# Designing a minibinder against a Nonomuraea Rv3235 family protein

Target, an Rv3235 family protein from Nonomuraea: MPSHDTHGSLALTSHPLVWGAPGAPPDERRLRQLGQALAEVLAGRRPPETLVDRLTDRAYRELVRAGRMIDTPRPPFVGVPHVKEPRDGAIEMCLLVHCGDRSRVLAVRLERRGVQWLCTDFETA

Starting minibinder: MVELKKKIGDLTITITIKKDEKGRPDIDVKQKSKNPEDKQYLAKLKVVANFIEKFNPEEPEENLRYMSEIVLQ

Predicted starting complex, target first:
Amino acid sequence: MPSHDTHGSLALTSHPLVWGAPGAPPDERRLRQLGQALAEVLAGRRPPETLVDRLTDRAYRELVRAGRMIDTPRPPFVGVPHVKEPRDGAIEMCLLVHCGDRSRVLAVRLERRGVQWLCTDFETA
Amino acid sequence: MVELKKKIGDLTITITIKKDEKGRPDIDVKQKSKNPEDKQYLAKLKVVANFIEKFNPEEPEENLRYMSEIVLQ
């Protein structure tokens, strides 16, 4: 179901996260899109609700609880993900998050849950 | 054993990647700096090191190149 509004002010800054076929592992473009969206949430520039369907319930609550962990004067921009698939049904990736003249690292784990791939964990520094 | 040393101003970072008896990567990250704000590099490198140690038995040299990119930006 498409999103109608992710802000109380009818903002147009939220973008739907494109996701691939059911059960198929996300390709690099989709992984980068997830990393970008997570970085935007962590920088306070995207509502976490736009990602509720992409995280497990626990990871989503952690994302909401994390709040704005990336303090940056500029919108974040993520690099090409460094991706590993340690076993069938698990993906781990690291991305550089560029924030003007500084960068952060975002590590993300996804697991296949039925026909979906969901973020189960993330960490930034 | 593979080792990276980088110096950026007063910051020196040393990353050592070895394999333990079970073939798993064992990564040591050390930092020497006169500037306390340089601890940000150590924090980023520790996140990546945990990722590599947990999930990445791949070539140590490739992992060092990625960690070097983090230090540079």
């Amino acid at each position: 179901m498409p999103s109608h509004d992710t802000h109380g002010s009818l903002a147009l800054t939220s973008h739907p996260l494109v996701w691939g076929a059911p059960g198929a592992p996300p390709d690099e473009r989709r992984l980068r899109q997830l990393g970008q969206a997570l970085a935007e949430v962590l920088a306070g520039r995207r509502p976490p609700e736009t990602l509720v369907d992409r995280l497990t319930d626990r990871a989503y609550r952690e994302l909401v609880r994390a709040g704005r962990m990336i303090d940056t004067p500029r919108p974040p921009f993520v690099g090409v993900p460094h991706v590993k698939e340690p076993r069938d049904g698990a993906i781990e990736m690291c991305l550089l998050v560029h924030c003007g003249d500084r960068s952060r690292v975002l590590a993300v784990r996804l697991e296949r849950r039925g026909v979906q791939w969901l973020c189960t964990d993330f960490e930034t520094a | 054993m593979v080792e990276l040393k980088k110096k950026i101003g007063d910051l020196t970072i040393t990353i050592t990647i070895k394999k333990d008896e079970k073939g798993r990567p064992d990564i040591d990250v050390k930092q020497k700096s006169k500037n306390p704000e340089d601890k940000q590099y150590l924090a980023k490198l520790k996140v990546v090191a945990n990722f590599i140690e947990k999930f990445n038995p791949e070539e140590p040299e490739e992992n060092l190149r990625y960690m070097s990119e983090i230090v540079l930006q």

All structures and binding outcomes described here were computed, and none was measured.

## Round 1

When Asn50 to Asp and Tyr66 to Lys were engineered into the starting binder, the target was predicted to find it a looser partner. Asn50, on the binder's first helix, had made no lasting contact, while Tyr66, on the second, had rested against the target's His82. The variant could not be placed reliably, so the starting sequence remained the working design.

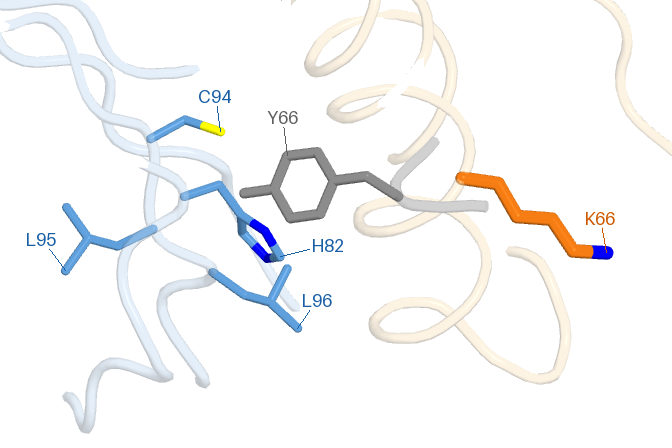
Tyr66 to Lys near target His82, Cys94 and Leu96, with the old side chain gray, the new one orange and target residues blue. Dashes in these pictures mark polar contacts in a single prediction; the text goes by what most predictions agree on, which may be fewer bonds.

## Round 2

Phe51 to Tyr and Glu58 to Arg were evaluated next, and this binder was predicted to bind more weakly than the working design. Phe51, on the first helix, had lain against the target's Glu92, whereas Glu58 sat in a loop without a steady partner. No dependable binding mode emerged to show whether the added hydroxyl or the reversed charge was responsible.

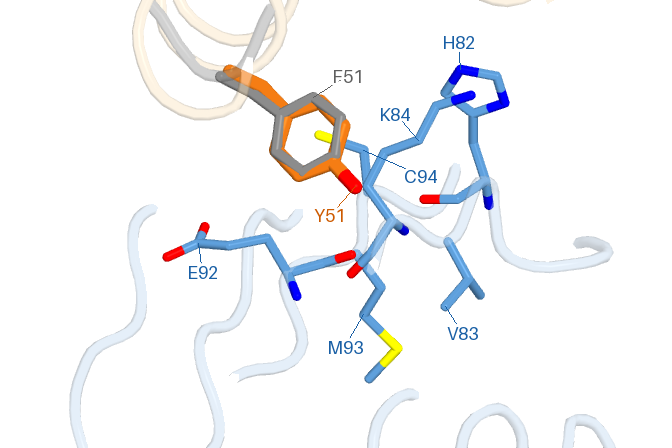
Phe51 to Tyr, laid onto the earlier pose, near target Lys84, Glu92 and Cys94.

## Round 3

Owing to Phe51 to Gln and Glu62 to Gln, the modelled complex weakened. The first mutation replaced the ring beside the target's Glu92 with a polar amide, and the second neutralized a second-helix residue that had grazed the target's Lys84. Lost nonpolar surface or lost charge attraction might have mattered, but the variant's position was too uncertain to tell.

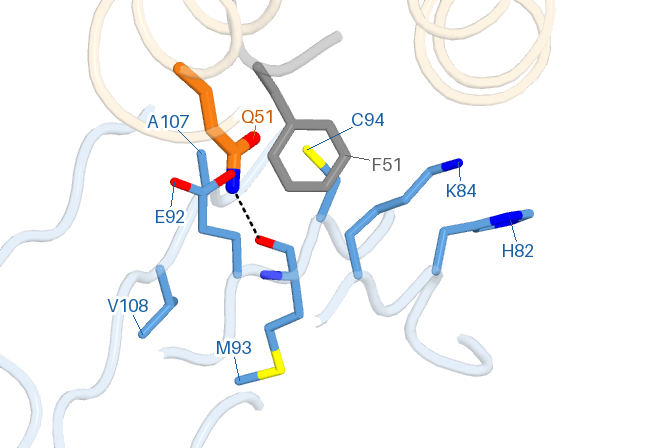
Phe51 to Gln near target Glu92, Cys94 and Ala107.

## Round 4

Once Lys44 to Gln and Glu53 to Lys were introduced, both in the first helix, binding was expected to increase greatly. Lys44 had hydrogen-bonded to the target's Ser103 and leaned on Arg104 and Val105. Gln44 kept the bond to the Ser103 backbone and the Val105 contact. Position 53 had no steady partner before or after. Elsewhere, the binder's Met67 gained contact with target Val83 and Lys84, and its Phe51 left Glu92.

A neutral amide may have suited the neighborhood of the target's Arg102 and Arg104 better than a positive charge, although the mutations were not separated. Both entered the working design.

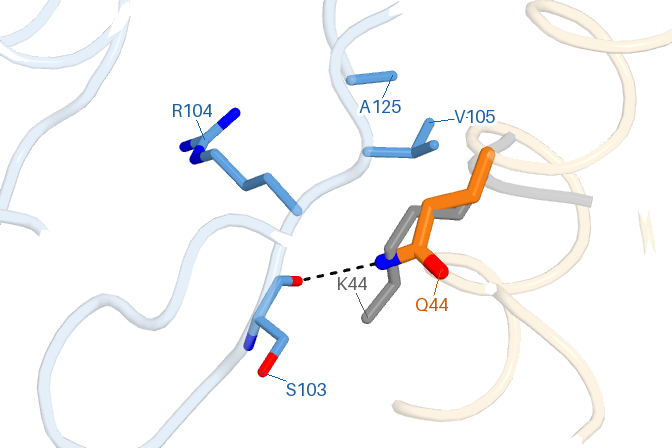
Lys44 to Gln beside target Ser103, Arg104 and Val105.

## Round 5

The variant with Phe51 to Glu and Tyr66 to Asn, set against the working design, was a much weaker predicted binder. Phe51 had by now covered the target's Ala107 to Arg109 and Asp121 to Glu123, while Tyr66 had lain along His82 to Lys84 and hydrogen-bonded to the Val83 backbone. The variant had no trustworthy placement. A carboxylate at position 51 would plausibly have been costly to bury and repelled by the acidic neighbors.

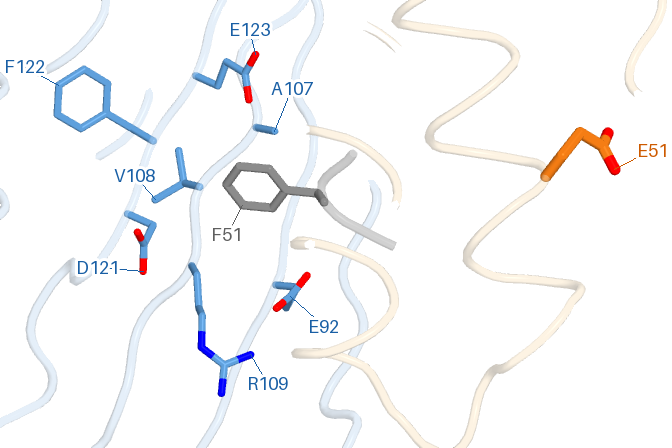
Phe51 to Glu, laid onto the earlier pose, near target Ala107, Asp121 and Glu123.

## Round 6

The binder with Asn50 to Arg and Phe55 to Tyr was predicted to outbind the working design. Asn50 had only brushed the target's Glu123, but the longer, positive arginine formed a salt bridge with it. Tyr55, also on the first helix, preserved the ring's contacts with target Glu92, Arg109 and Asp121 and added a hydrogen bond to Asp121. Each mutation thus offered a partner to an acidic group, and both were carried forward.

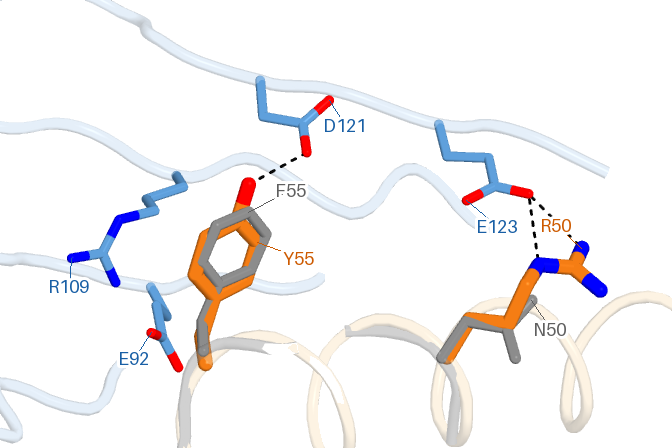
Phe55 to Tyr and Asn50 to Arg with target Glu92, Arg109, Asp121 and Glu123.

## Round 7

With Gln40 to Arg and Val47 to Ser built into the first helix, the target was predicted to hold the binder far more loosely. Gln40 had rested on the target's Arg102, and Val47 against Val105, Glu123 and Ala125. No credible complex was obtained. Facing one arginine with another could have caused repulsion, and the small, polar serine could have left a nonpolar patch uncovered.

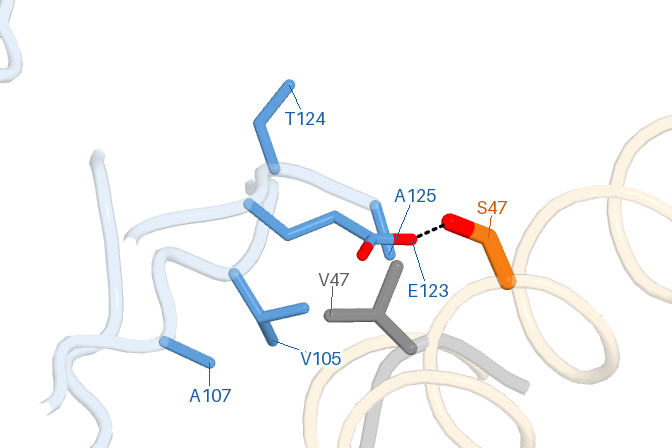
Val47 to Ser near target Val105, Glu123 and Ala125.

## Round 8

Evaluation of Tyr55 to Phe and Ile70 to Val gave a binder predicted to bind about as strongly as the working design. Phe55 lost the hydrogen bond to the target's Asp121 but kept the ring contacts, and its backbone bonded to Arg87. Val70, on the second helix, retained isoleucine's contacts with target His82, Cys94 and Leu95 and added Leu96. The hydroxyl appeared dispensable in this combination, but neither mutation was adopted.

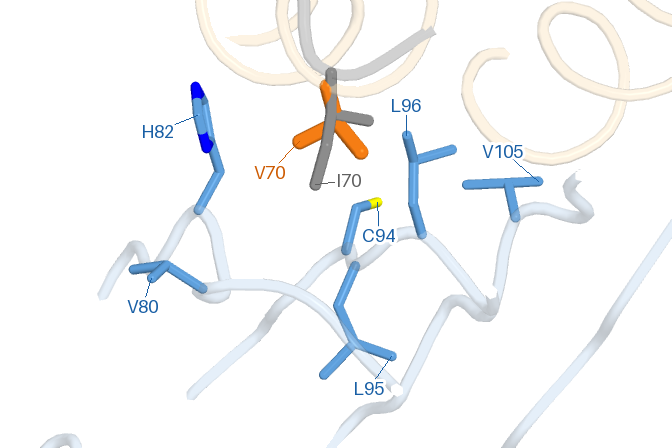
Ile70 to Val near target His82, Cys94, Leu95 and Leu96.

## Round 9

After Ala43 to Val and Tyr66 to Phe, the computed complex stayed about as stable as before. Valine, like alanine, only skimmed the target's Ala125 from the first helix. Phe66 still lay along target His82, Val83 and Lys84, without the hydrogen bond to the Val83 backbone, which suggested that this bond contributed little. The working design was unchanged.

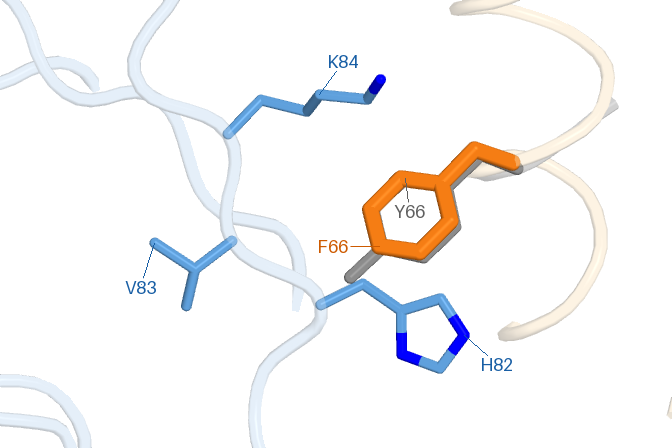
Tyr66 to Phe alongside target His82, Val83 and Lys84.

## Round 10

Once Gln44 to Met and Tyr55 to Phe were combined, binding was expected to fall far below that of the working design. Met44 still touched the target's Val105, but its side chain could not donate a hydrogen bond to the Ser103 backbone. Phe55 lost the Asp121 bond and the Glu92 contact, and the binder's Met67 and Val71 also lost contacts. Since Phe55 had been tolerated in round 8, the missing amide at position 44 was the likelier cause.

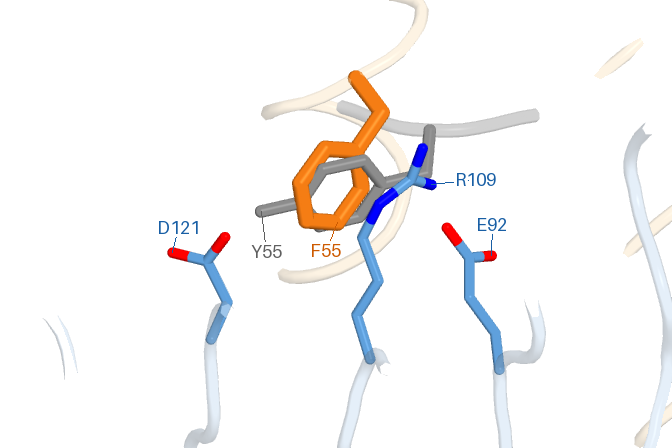
Tyr55 to Phe near target Glu92, Arg109 and Asp121.

## Round 11

The variant carrying Tyr55 to Met and Tyr66 to Glu was, by prediction, a far weaker binder than the working design. Met55 gave up tyrosine's hold on target Arg109 and Asp121 and merely brushed Lys84, Pro86 and Glu92. Glu66 traded its predecessor's contacts along the target's His82 to Lys84 for a salt bridge with Lys84. That charge pair apparently could not offset the lost contacts.

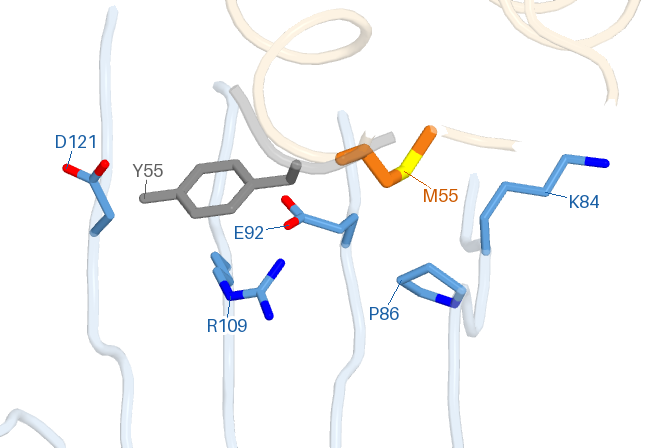
Tyr55 to Met among target Lys84, Pro86, Glu92, Arg109 and Asp121.

## Round 12

The binder with Asn63 to Met and Ile70 to Leu, both in the second helix, outperformed the working design in the prediction. Met63 gave up asparagine's hydrogen bond to the target's Lys84 but stayed against that residue and reached Cys94. Leu70 withdrew from target His82, Cys94 and Leu95, only grazing Leu96. The binder's Val48 also met Cys94, while its Tyr66 lost the Val83 bond. Better nonpolar coverage of Cys94 may have explained the gain, and both mutations were kept.

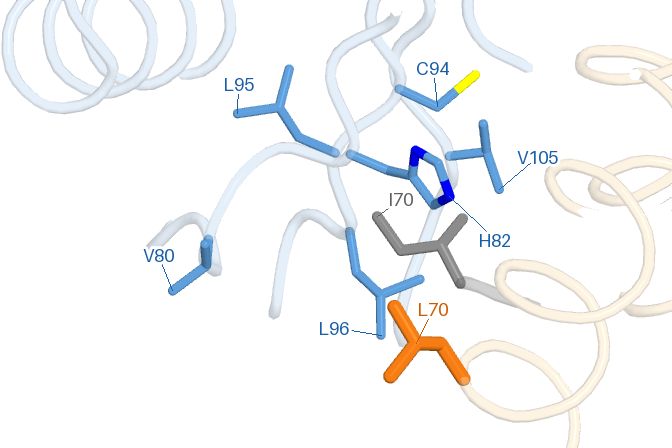
Ile70 to Leu near target His82, Cys94, Leu95 and Leu96.

## Round 13

When Lys6 to Phe and Tyr55 to Met were engineered in, the target was expected to find the binder a much looser partner. Position 6, on the binder's first strand, made no steady contact in either form. Met55 still reached target Glu92 and Arg109 but lost Asp121 entirely. This suggested that a flexible chain substituted poorly for the ring, though an indirect effect of Phe6 remained possible.

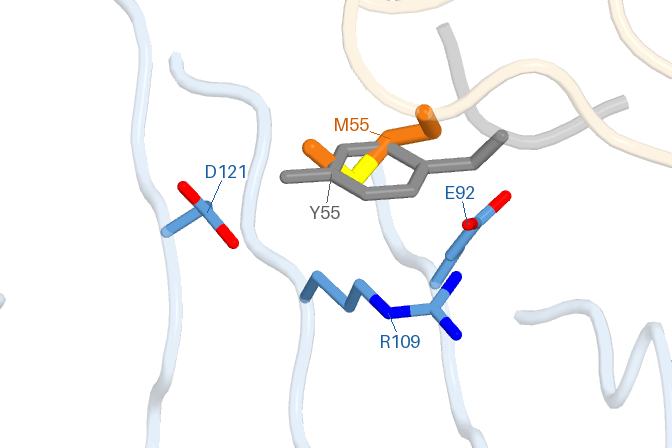
Tyr55 to Met near target Glu92, Arg109 and Asp121.

## Round 14

Tyr55 to Met was then evaluated with Glu59 to Asn, and predicted binding was far weaker than for the working design. The binder shifted on the target, and Met55 held none of tyrosine's contacts. In the binder's loop, Asn59 lacked the backbone hydrogen bond that Glu59 had made to the target's Lys84. Methionine at position 55 had now accompanied large losses with different partner mutations, strengthening the case against it.

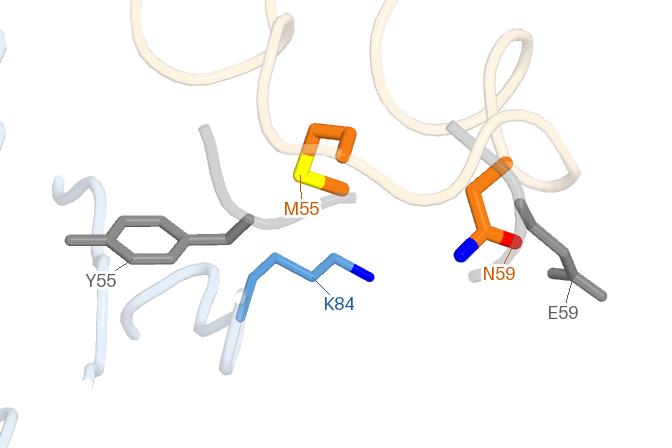
Tyr55 to Met and Glu59 to Asn with target Lys84, the old binder laid onto the new pose.

## Round 15

Owing to Ile8 to Lys and Val71 to Ile, the modelled complex strengthened. Position 8, on the first strand, had no lasting target contact either way. On the second helix, Val71 had just reached the target's Leu96 and Val105, whereas the larger isoleucine settled against Val105. The binder's Gln44 gained contact with Ala125 and its Glu62 with His82, while Val47 left Val105 and Ala125. The extra carbon may have improved the nonpolar fit, and both mutations joined the working design.

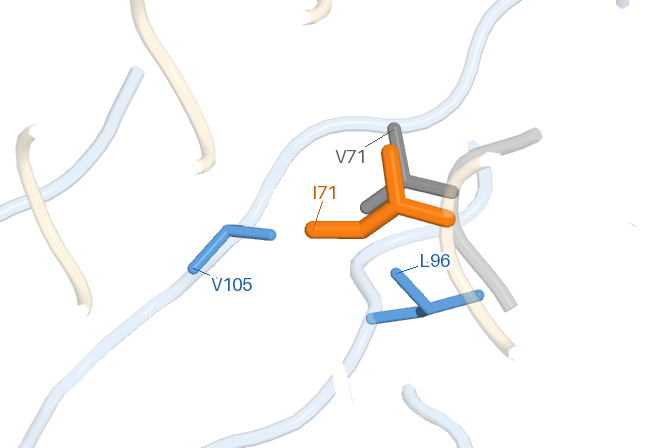
Val71 to Ile beside target Leu96 and Val105.

## Round 16

Once Tyr55 to Phe and Tyr66 to Glu were made, binding was expected to decrease relative to the working design. Phe55 kept the ring contacts but not the hydrogen bond to the target's Asp121. Glu66 replaced ring contact with target His82 by a hydrogen bond and formed a salt bridge with Lys84, while the binder's Gln44 let go of Ala125. The new polar pairings may not have repaid the cost of stripping water from a carboxylate.

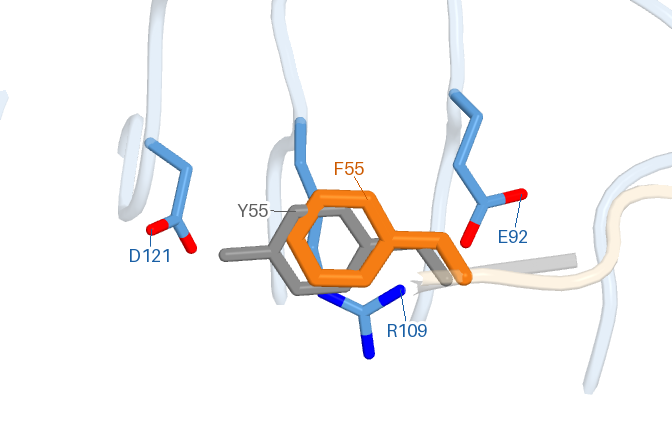
Tyr55 to Phe with target Glu92, Arg109 and Asp121.

## Round 17

The variant with Ala43 to Leu and Arg50 to Ala, set against the working design, was a roughly equivalent predicted binder and was not adopted. Leu43 made no more than alanine's glancing contact with the target's Ala125. Ala50 abolished the salt bridge to Glu123. That bridge therefore seemed optional, hinting that Tyr55 had mattered more in round 6.

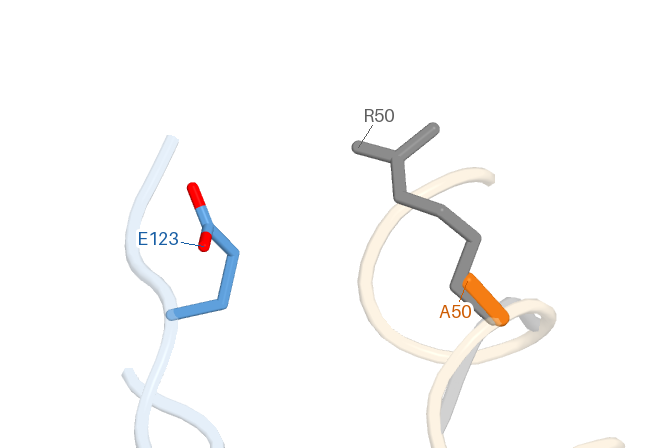
Arg50 to Ala opposite target Glu123.

## Round 18

The binder with Tyr55 to Ala and Glu62 to Arg was predicted to underperform the working design by a wide margin. Of tyrosine's target partners, Ala55 touched only Asp121, without the hydrogen bond. Glu62 had hydrogen-bonded to the target's His82 and formed a salt bridge with Lys84, but Arg62 engaged neither. Both removing the ring and placing a positive charge near Lys84 probably contributed.

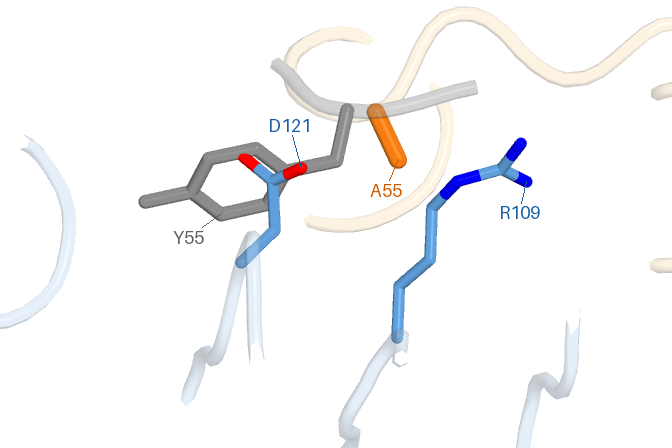
Tyr55 to Ala near target Arg109 and Asp121, the old binder laid onto the new pose.

## Round 19

With Glu62 to Asp and Tyr66 to Ala engineered in, the target was predicted to find the binder an essentially unchanged partner. The shorter Asp62 preserved the hydrogen bond to target His82 and the salt bridge to Lys84, and even Ala66 still touched His82. By this stage, position 66 apparently needed no ring. The working design was retained.

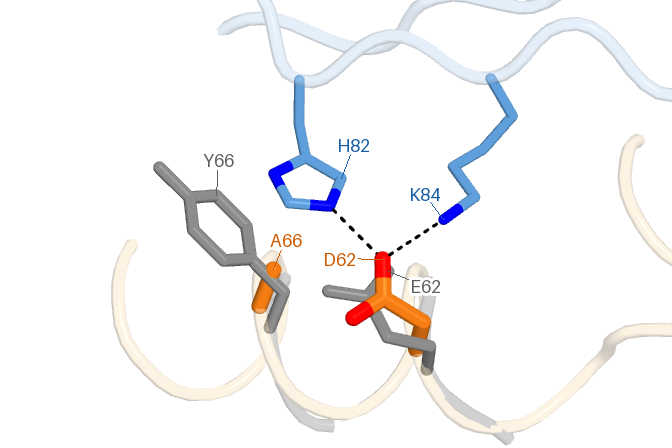
Glu62 to Asp and Tyr66 to Ala beside target His82 and Lys84.

## What the target wanted from a binder

The best design was that of round 15, with a confidently modelled interface and far stronger predicted binding than the start.

Final minibinder: MVELKKKKGDLTITITIKKDEKGRPDIDVKQKSKNPEDKQYLAQLKVVARFIKKYNPEEPEEMLRYMSELILQ

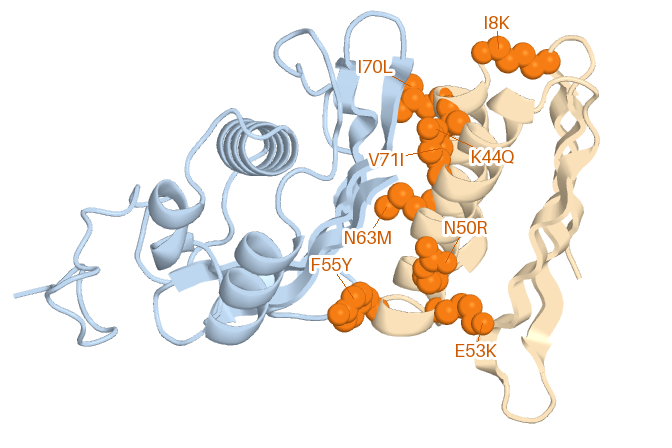
The whole final complex, with the target pale blue, the binder pale orange and side chains that differ from the start as orange spheres.

The predictions favored two helices laid across the target's strands, although paired mutations left each residue's share an inference. On the binder's first helix, they favored a neutral amide at position 44 to bond with the target's backbone, phenylalanine at 51 over target Ala107 and Phe122, and an aromatic ring at 55, preferably tyrosine, against Glu92, Arg109 and Asp121. The binder's Gln40 and Val47 seemed worth preserving, and its Lys54 paired with target Asp121.

On the second helix, they favored an acidic residue at 62 facing target His82 and Lys84, and nonpolar side chains at 63, 67, 70 and 71 to cover Cys94, Leu96 and Val105. Positions 43 and 50 allowed some variation, and 66 accepted phenylalanine or alanine.

The changes to avoid, each seen only in variants with weaker predicted binding, were methionine or alanine at 55, more polar replacements for Phe51 or Val47, methionine at 44, arginine at 40 or 62, and lysine, asparagine or glutamate at 66.